Designing a minibinder for a putative pterin-4-alpha-carbinolamine dehydratase

The target is a putative pterin-4-alpha-carbinolamine dehydratase from bacteria.

Target sequence: MSLAAKTCVPCKGGVDPLSRADAERYLSEIPGWQLSEDGRRIQREYKFKNFVQALAFVNKVGGLAEQEAHHPEIRFGWGHAQIELWTHKINGLHENDFIVAAKIDQPD

Starting binder: DDDDDRDLRVIIRRVEDRTYVFIFHRGRLKYVLEGDRRYPEGFLRRIAGRSYLFIVYADGTVLVERLN

In silico complex, binder last:
């Protein structure tokens, strides 16, 4: 089952974050995303023609986040958006982070 | 918990031609947001279980909207 076909599940406290090796295996399924230096976050930058296109993208991401109950941090402005994902409860990466990333990159 | 929402503080500072927004929760610095010099910059952040949209305008104005 592809990442984009999965549904996020609530993350239990006390679960260890994904190891760097496991995170990199997930990362191979979502080209364009980058792992942070400490291995605890993933992020991707998106470029657009203008502010309206960036805002429309942010609204799409927001809808997915609400649907999955798993929310990224977002920064956006004229012609750009940056999405950052991690799981706060474990201060690191969980499969949910990659599920949301994959859903964001699904073709319309 | 609801108690986490009470200690949210937002401080806006302009340095040269840039706007910085310092967001504290329960006395601890949570976020520093930096606006663009020419265009609005938006930031979606989670604070105490709520989603907030911050829009930082080039003139130093900051719009804050709680989304849920």
């Amino acid at each position: 089952m592809s990442l984009a076909a999965k549904t996020c599940v609530p993350c239990k406290g006390g679960v260890d974050p994904l190891s760097r090796a496991d995170a990199e295996r997930y990362l191979s399924e979502i080209p364009g995303w980058q792992l942070s230096e400490d291995g605890r976050r993933i992020q991707r930058e998106y470029k657009f023609k203008n502010f309206v296109q960036a805002l429309a993208f942010v609204n799409k991401v927001g809808g997915l986040a609400e649907q999955e109950a798993h929310h990224p941090e977002i920064r956006f402005g004229w012609g750009h958006a940056q999405i950052e994902l991690w799981t706060h409860k474990i201060n690191g990466l969980h499969e949910n982070d990659f599920i949301v990333a994959a859903k964001i990159d699904q073709p319309d | 918990d609801d108690d986490d929402d009470r200690d949210l503080r937002v401080i806006i500072r302009r340095v040269e031609d840039r706007t910085y927004v310092f967001i504290f929760h329960r006395g601890r610095l949570k976020y520093v947001l930096e606006g663009d010099r020419r265009y609005p910059e938006g930031f979606l952040r989670r604070i105490a279980g709520r989603s907030y949209l911050f829009i930082v305008y080039a003139d130093g104005t900051v719009l804050v909207e709680r989304l849920n």

All structures and outcomes described here come from computation, and none has been measured in the laboratory.

Trial 1. The starting binder is the first parent, the design to beat, and it receives E41->L and R45->Y in strand 4. E41 forms a salt bridge with target R75 and a hydrogen bond with H80, while R45 packs and pairs charges with target E73 and hydrogen-bonds to the I74 backbone. By the model, the variant is less likely to bind, so the parent stays. No reliable complex is predicted, perhaps because both salt bridges are removed at once.

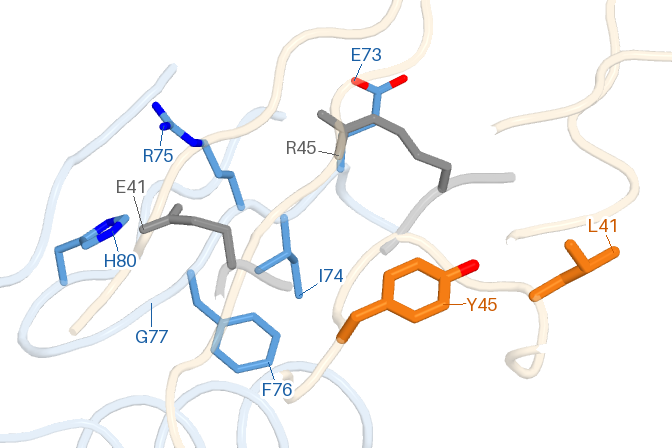
E41->L and R45->Y overlaid on the parent's pose near target E73, R75 and H80, with old side chains gray, new ones orange and target residues blue. The close-ups each come from a single predicted structure, whose polar contacts are dashed; the text goes by what most predictions agree on, which may be fewer bonds.

Trial 2. E41->V is paired with L44->Q. Binder E41 reaches target R75 and H80, and L44 meets target I74 through both a backbone hydrogen bond and packing. Binding becomes less likely in the model, and the pair is dropped. The variant's position is uncertain. A polar glutamine may suit the hydrophobic I74 poorly, although losing the glutamate could also matter.

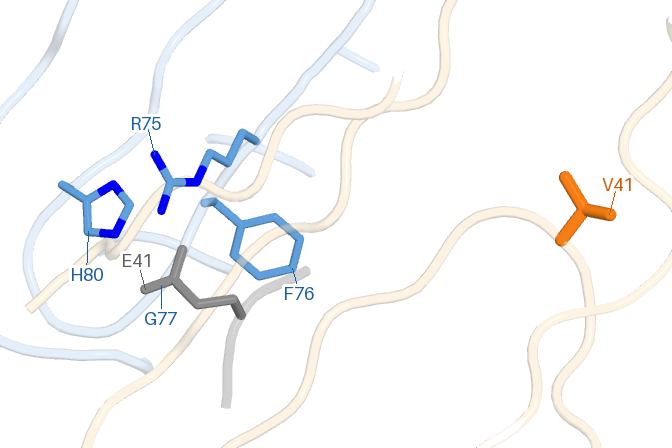
E41->V overlaid on the parent's pose, beside target R75, F76, G77 and H80.

Trial 3. Y39->R changes a binder loop residue lying against target W78, and L63->R changes a strand 6 residue with no lasting target contact. The model finds this design more likely to bind, and it becomes the parent. R39 still lies against W78, while R63 stays out of contact. Elsewhere, binder P40 now meets target F51, and target E66 gains a salt bridge from binder R46 and a hydrogen bond from S51. The hydrogen bonds from binder Y31 to target E73 and from binder E41 to target H80 disappear. Arginine can stack its positive charge on a tryptophan ring, which may help here, but either mutation could be responsible.

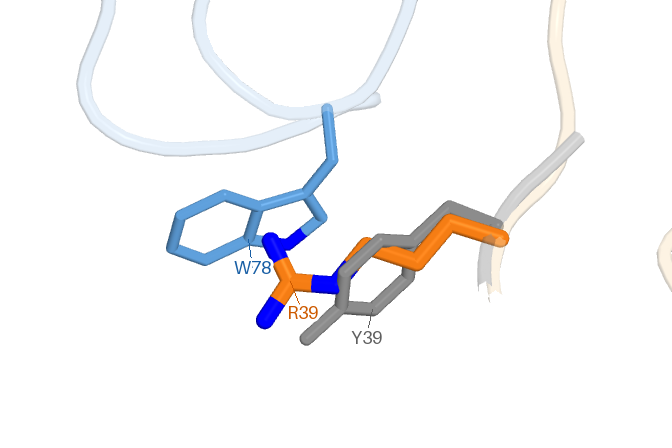
Y39->R beside target W78.

Trial 4. The mutations are Y31->R, in strand 3, and R39->W. In the parent, Y31 only grazes target E73, and R39 rests on target W78. The result is far less likely to bind, by the model, and is discarded. With no dependable structure, one can only guess that target W78 prefers arginine to a second bulky indole, or that the binder needs the ring at 31.

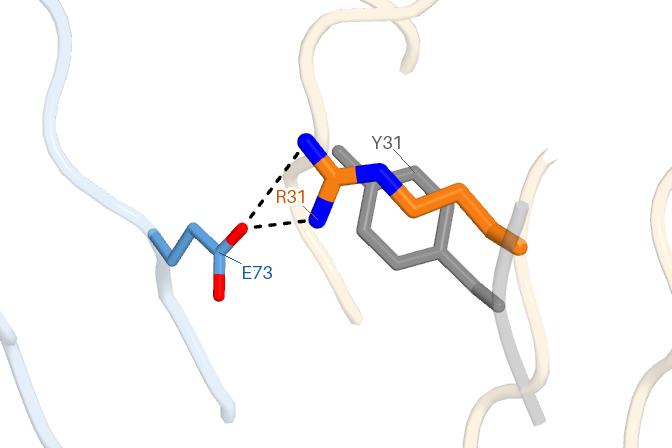
Y31->R beside target E73.

Trial 5. F43->P and R45->K both fall in strand 4, where F43 leans on target R75 and R45 holds target E73 and the I74 backbone. The modelled chance of binding falls sharply, and the parent stands. The binder cannot be placed with confidence. Proline lacks a backbone NH and may distort the strand that pairs with the target; lysine keeps arginine's charge but has less reach.

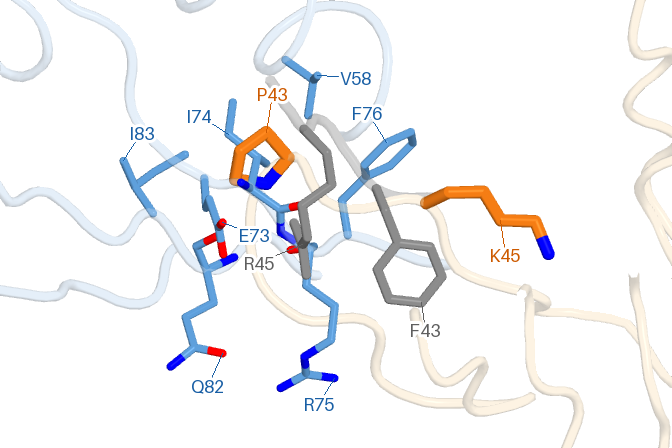
F43->P and R45->K overlaid on the parent's pose, with target residues including E73, I74, R75 and F76.

Trial 6. P40->Y replaces the loop proline touching target F51, and F43->E replaces the ring against target R75. This variant is much less likely to bind, according to the model, and is set aside. It yields no trustworthy arrangement. Glutamate might seem a natural partner for R75, but any attraction may be outweighed by losing the aromatic surface or the proline's restraint on the loop.

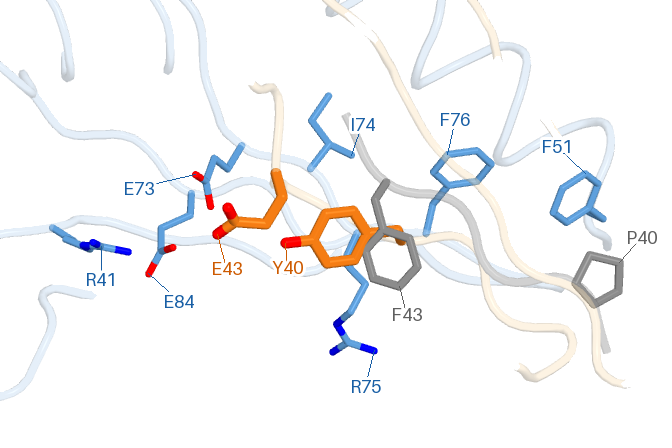
P40->Y and F43->E overlaid on the parent's pose, with target residues including F51, R75 and F76.

Trial 7. Y31->K comes with E41->Q. Binder Y31 brushes target E73, and E41 now only skims target R75, F76 and H80. The model makes binding far less likely, so neither is kept. The complex is too uncertain to inspect, and such faint contacts do not explain so large a drop. One or both residues may support the binder's own structure.

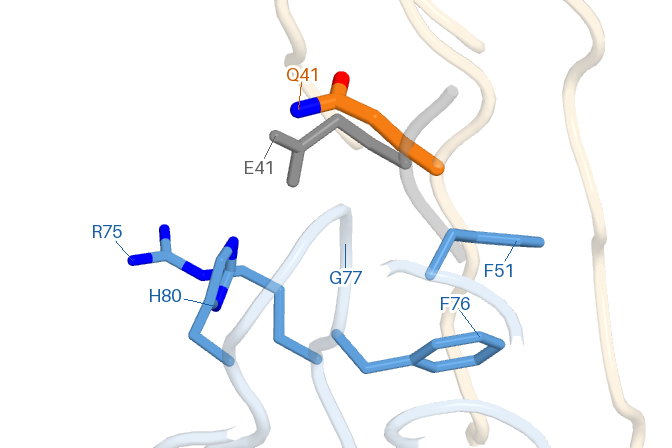
E41->Q near target F51, R75, F76, G77 and H80.

Trial 8. P40->M is combined with R45->Y. Binder P40 sits against target F51, while R45 engages target E73 and the I74 backbone. The predicted likelihood of binding drops steeply, leaving the parent in place. No convincing binding mode emerges. Tyrosine cannot form the salt bridge with E73, which could explain both this result and trial 1, though each includes a second mutation.

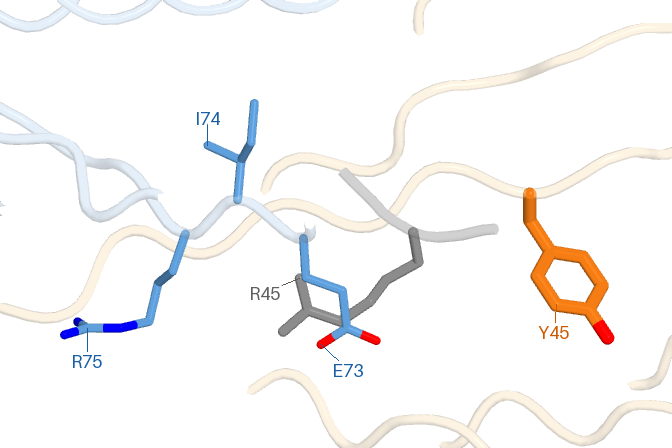
R45->Y overlaid on the parent's pose, beside target E73, I74 and R75.

Trial 9. R13->V alters a strand 1 residue without a stable target contact, and S51->T alters the strand 5 serine that hydrogen-bonds to target E66. Together they make the design more likely to bind, by the model, and both enter the parent. T51 keeps the bond to E66, and V13 gains no contact. The contacts offer no explanation, but valine and threonine are beta-branched residues that favor strands and may steady the sheet.

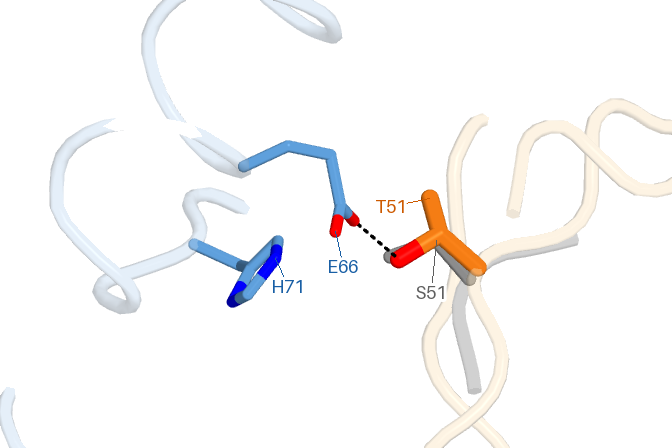
S51->T beside target E66 and H71.

Trial 10. D3->E lengthens an acidic side chain in the binder's first helix, which at this position has no regular contact with the target. The model rates it about as likely to bind as the parent, which is retained. E3 finds no partner either, consistent with a conservative change outside the interface.

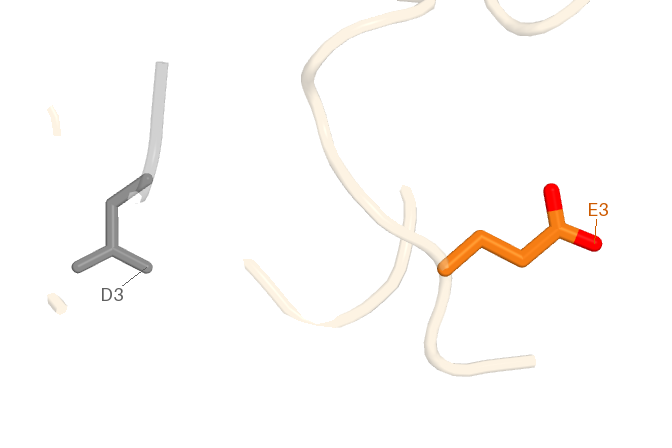
D3->E, with the parent overlaid on the new pose and no target residue near enough to draw.

Trial 11. Y31->F removes the hydroxyl from a residue grazing target E73, and F43->S removes the ring lying on target R75. By the model, binding is far less likely, and the variant is dropped. F31 has no persistent contact. S43 hydrogen-bonds to the target I74 backbone, while binder R45 loses its bond there. New packing joins binder P40, L44 and I55 to target W78, V58 and L55, respectively. These additions may fail to compensate for the lost ring against R75, though the effect of Y31->F cannot be separated.

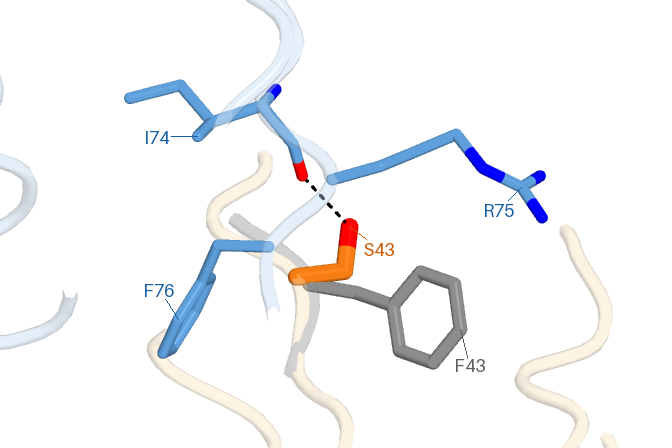
F43->S beside target I74, R75 and F76.

Trial 12. K30->Q changes a strand 3 residue with no lasting target contact, and L44->M changes the partner of target I74. The pair leaves the design much less likely to bind in the model and is not carried forward. M44 keeps the backbone bond and packs against target P72 as well as I74, and binder T51 meets target H71. However, binder R46 loses its salt bridge to target E66, and binder I55 leaves target F51. The longer, more flexible methionine may shift how the sheet sits.

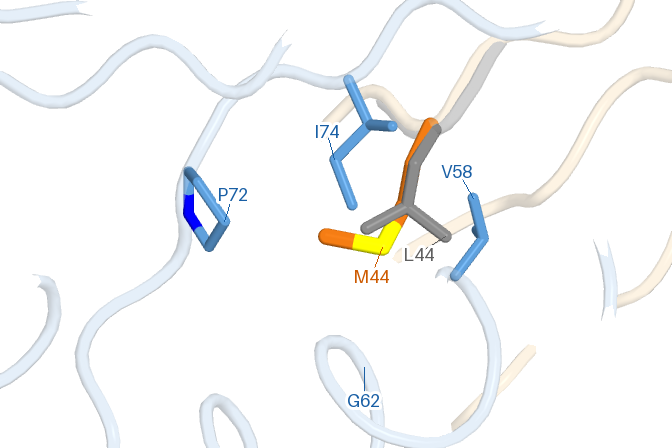
L44->M among target V58, G62, P72 and I74.

Trial 13. T19->N in strand 2 accompanies R63->L, which restores the starting leucine. Neither parent residue touches the target consistently. Binding is far less likely, by the model, and the parent remains. No reliable placement is found, and direct contacts cannot account for the loss. Asparagine favors strands less than threonine does, and the reversion may undo part of the gain in trial 3.

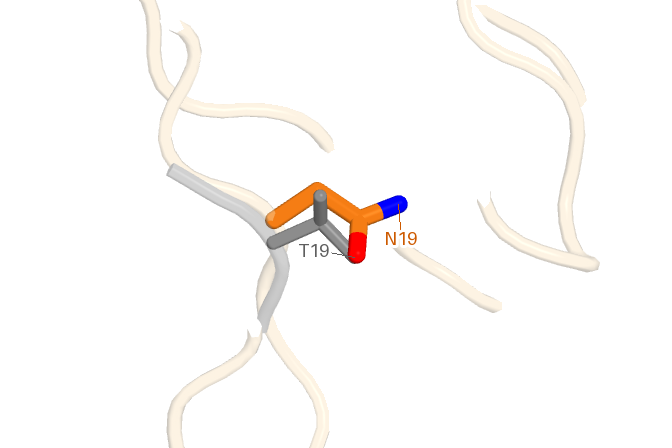
T19->N, with no target residue close enough to show.

Trial 14. F43->Y adds a hydroxyl to the ring on target R75, while R45->I replaces the arginine that holds target E73 and the I74 backbone. The model judges this design much less likely to bind, and it is discarded. Its position on the target is unresolved. Isoleucine suits a strand but cannot supply arginine's charge or side-chain hydrogen bonds, a plausible cause, although the tyrosine may contribute.

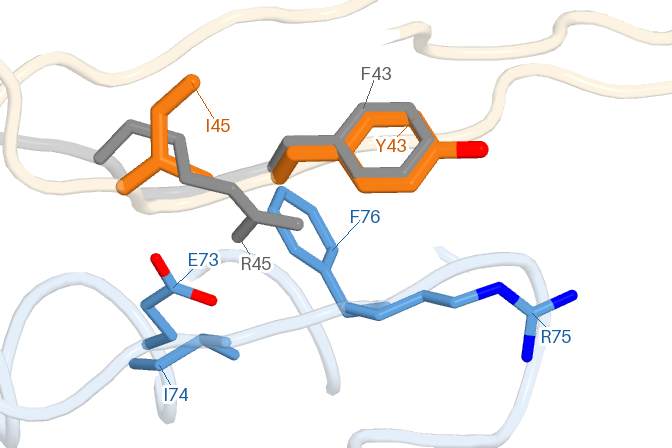
F43->Y and R45->I beside target E73, I74, R75 and F76.

Trial 15. L44->W and T51->H put rings where the parent has leucine against target I74 and threonine bonded to target E66. The variant comes out far less likely to bind in the model, so the parent is kept. There is no credible complex to examine. Tryptophan may be too large for the space beside I74, and histidine may not reproduce the geometry of the hydroxyl's bond.

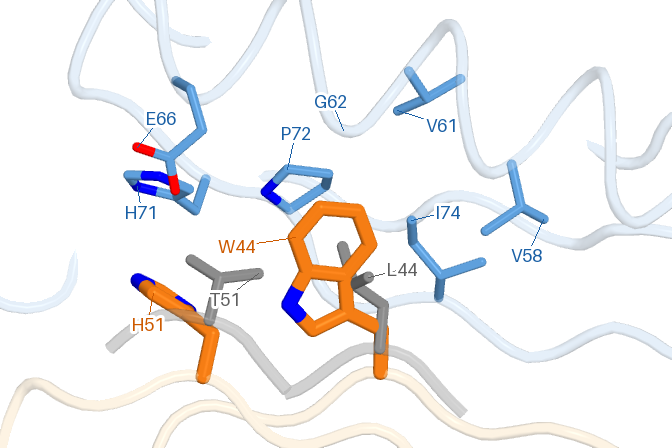
L44->W and T51->H among target residues including V58, E66, H71 and I74.

Trial 16. I12->V in strand 1 and D36->S in strand 3 change two residues lacking steady contact with the target. The model favors this design as more likely to bind, making it the parent. Neither new residue gains a contact, so the interface does not explain the result. Adjusted packing or charge within the binder is a possible cause.

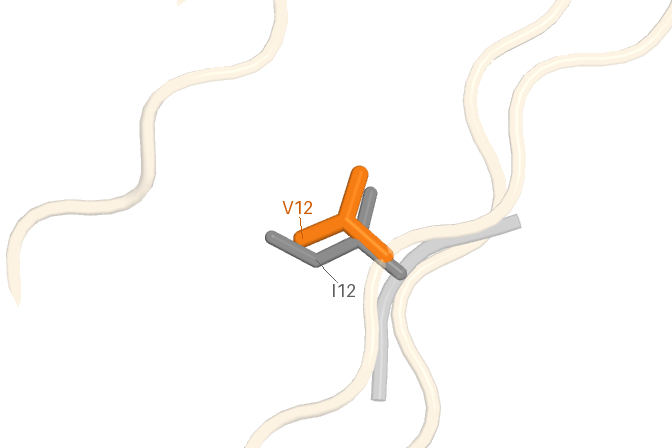
I12->V, with no target residue within drawing range.

Trial 17. T19->Y, alone, places an aromatic ring at a strand 2 position with no stable target contact. Binding is more likely, by the model, and the mutation is kept. Y19 also stays out of contact, but binder T51 gains a hydrogen bond to target H71. The effect is probably indirect: tyrosine, a better strand former than the asparagine of trial 13, may help position the sheet.

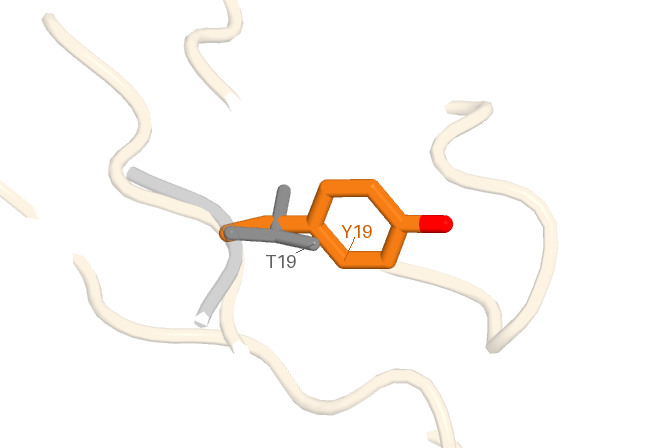
T19->Y, with no target residue near enough to appear.

The best design is the one from trial 17, which the model finds far more likely to bind than the starting binder. It carries I12->V, R13->V, T19->Y, D36->S, Y39->R, S51->T and L63->R.

Final binder: DDDDDRDLRVIVVRVEDRYYVFIFHRGRLKYVLEGSRRRPEGFLRRIAGRTYLFIVYADGTVRVERLN

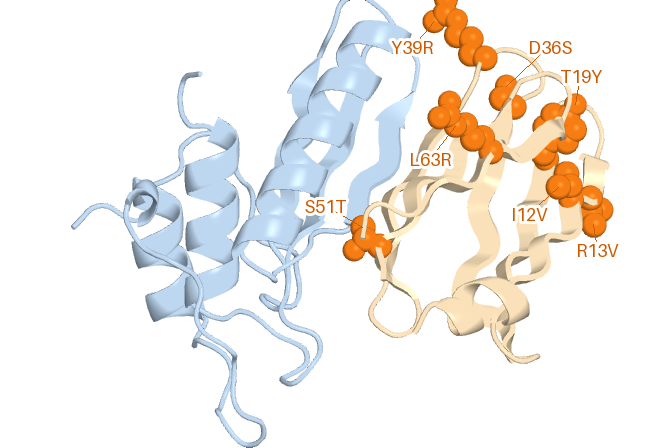
The final complex, with the target pale blue, the binder pale orange and side chains that differ from the start as orange spheres.

The predictions favor a binder whose strand 4 pairs with the target's strand, through backbone hydrogen bonds from G42 to target F76 and from L44 to target I74. Along that strand they favor phenylalanine at 43 against target R75, leucine at 44 against target I74, and arginine at 45 for target E73 and the I74 backbone. Binder R46 packs against and hydrogen-bonds to target H71.

Around this core, the target's hydrophobic residues are covered: W78 by binder R39, F51 by binder P40 and I55, L55 by binder I55, and F76 by binder L53. On the polar side, a small hydroxyl-bearing residue at 51 suits target E66 and H71, and binder N68 also bonds to E66.

The predictions argue against replacing binder P40, F43, L44 or R45, even with similar residues, and against disturbing Y31 or E41 despite their faint contacts. All of these were changed only in pairs, so individual blame remains uncertain. The favored designs leave strand 4 intact and mostly change residues outside the interface, possibly improving how the binder presents that strand.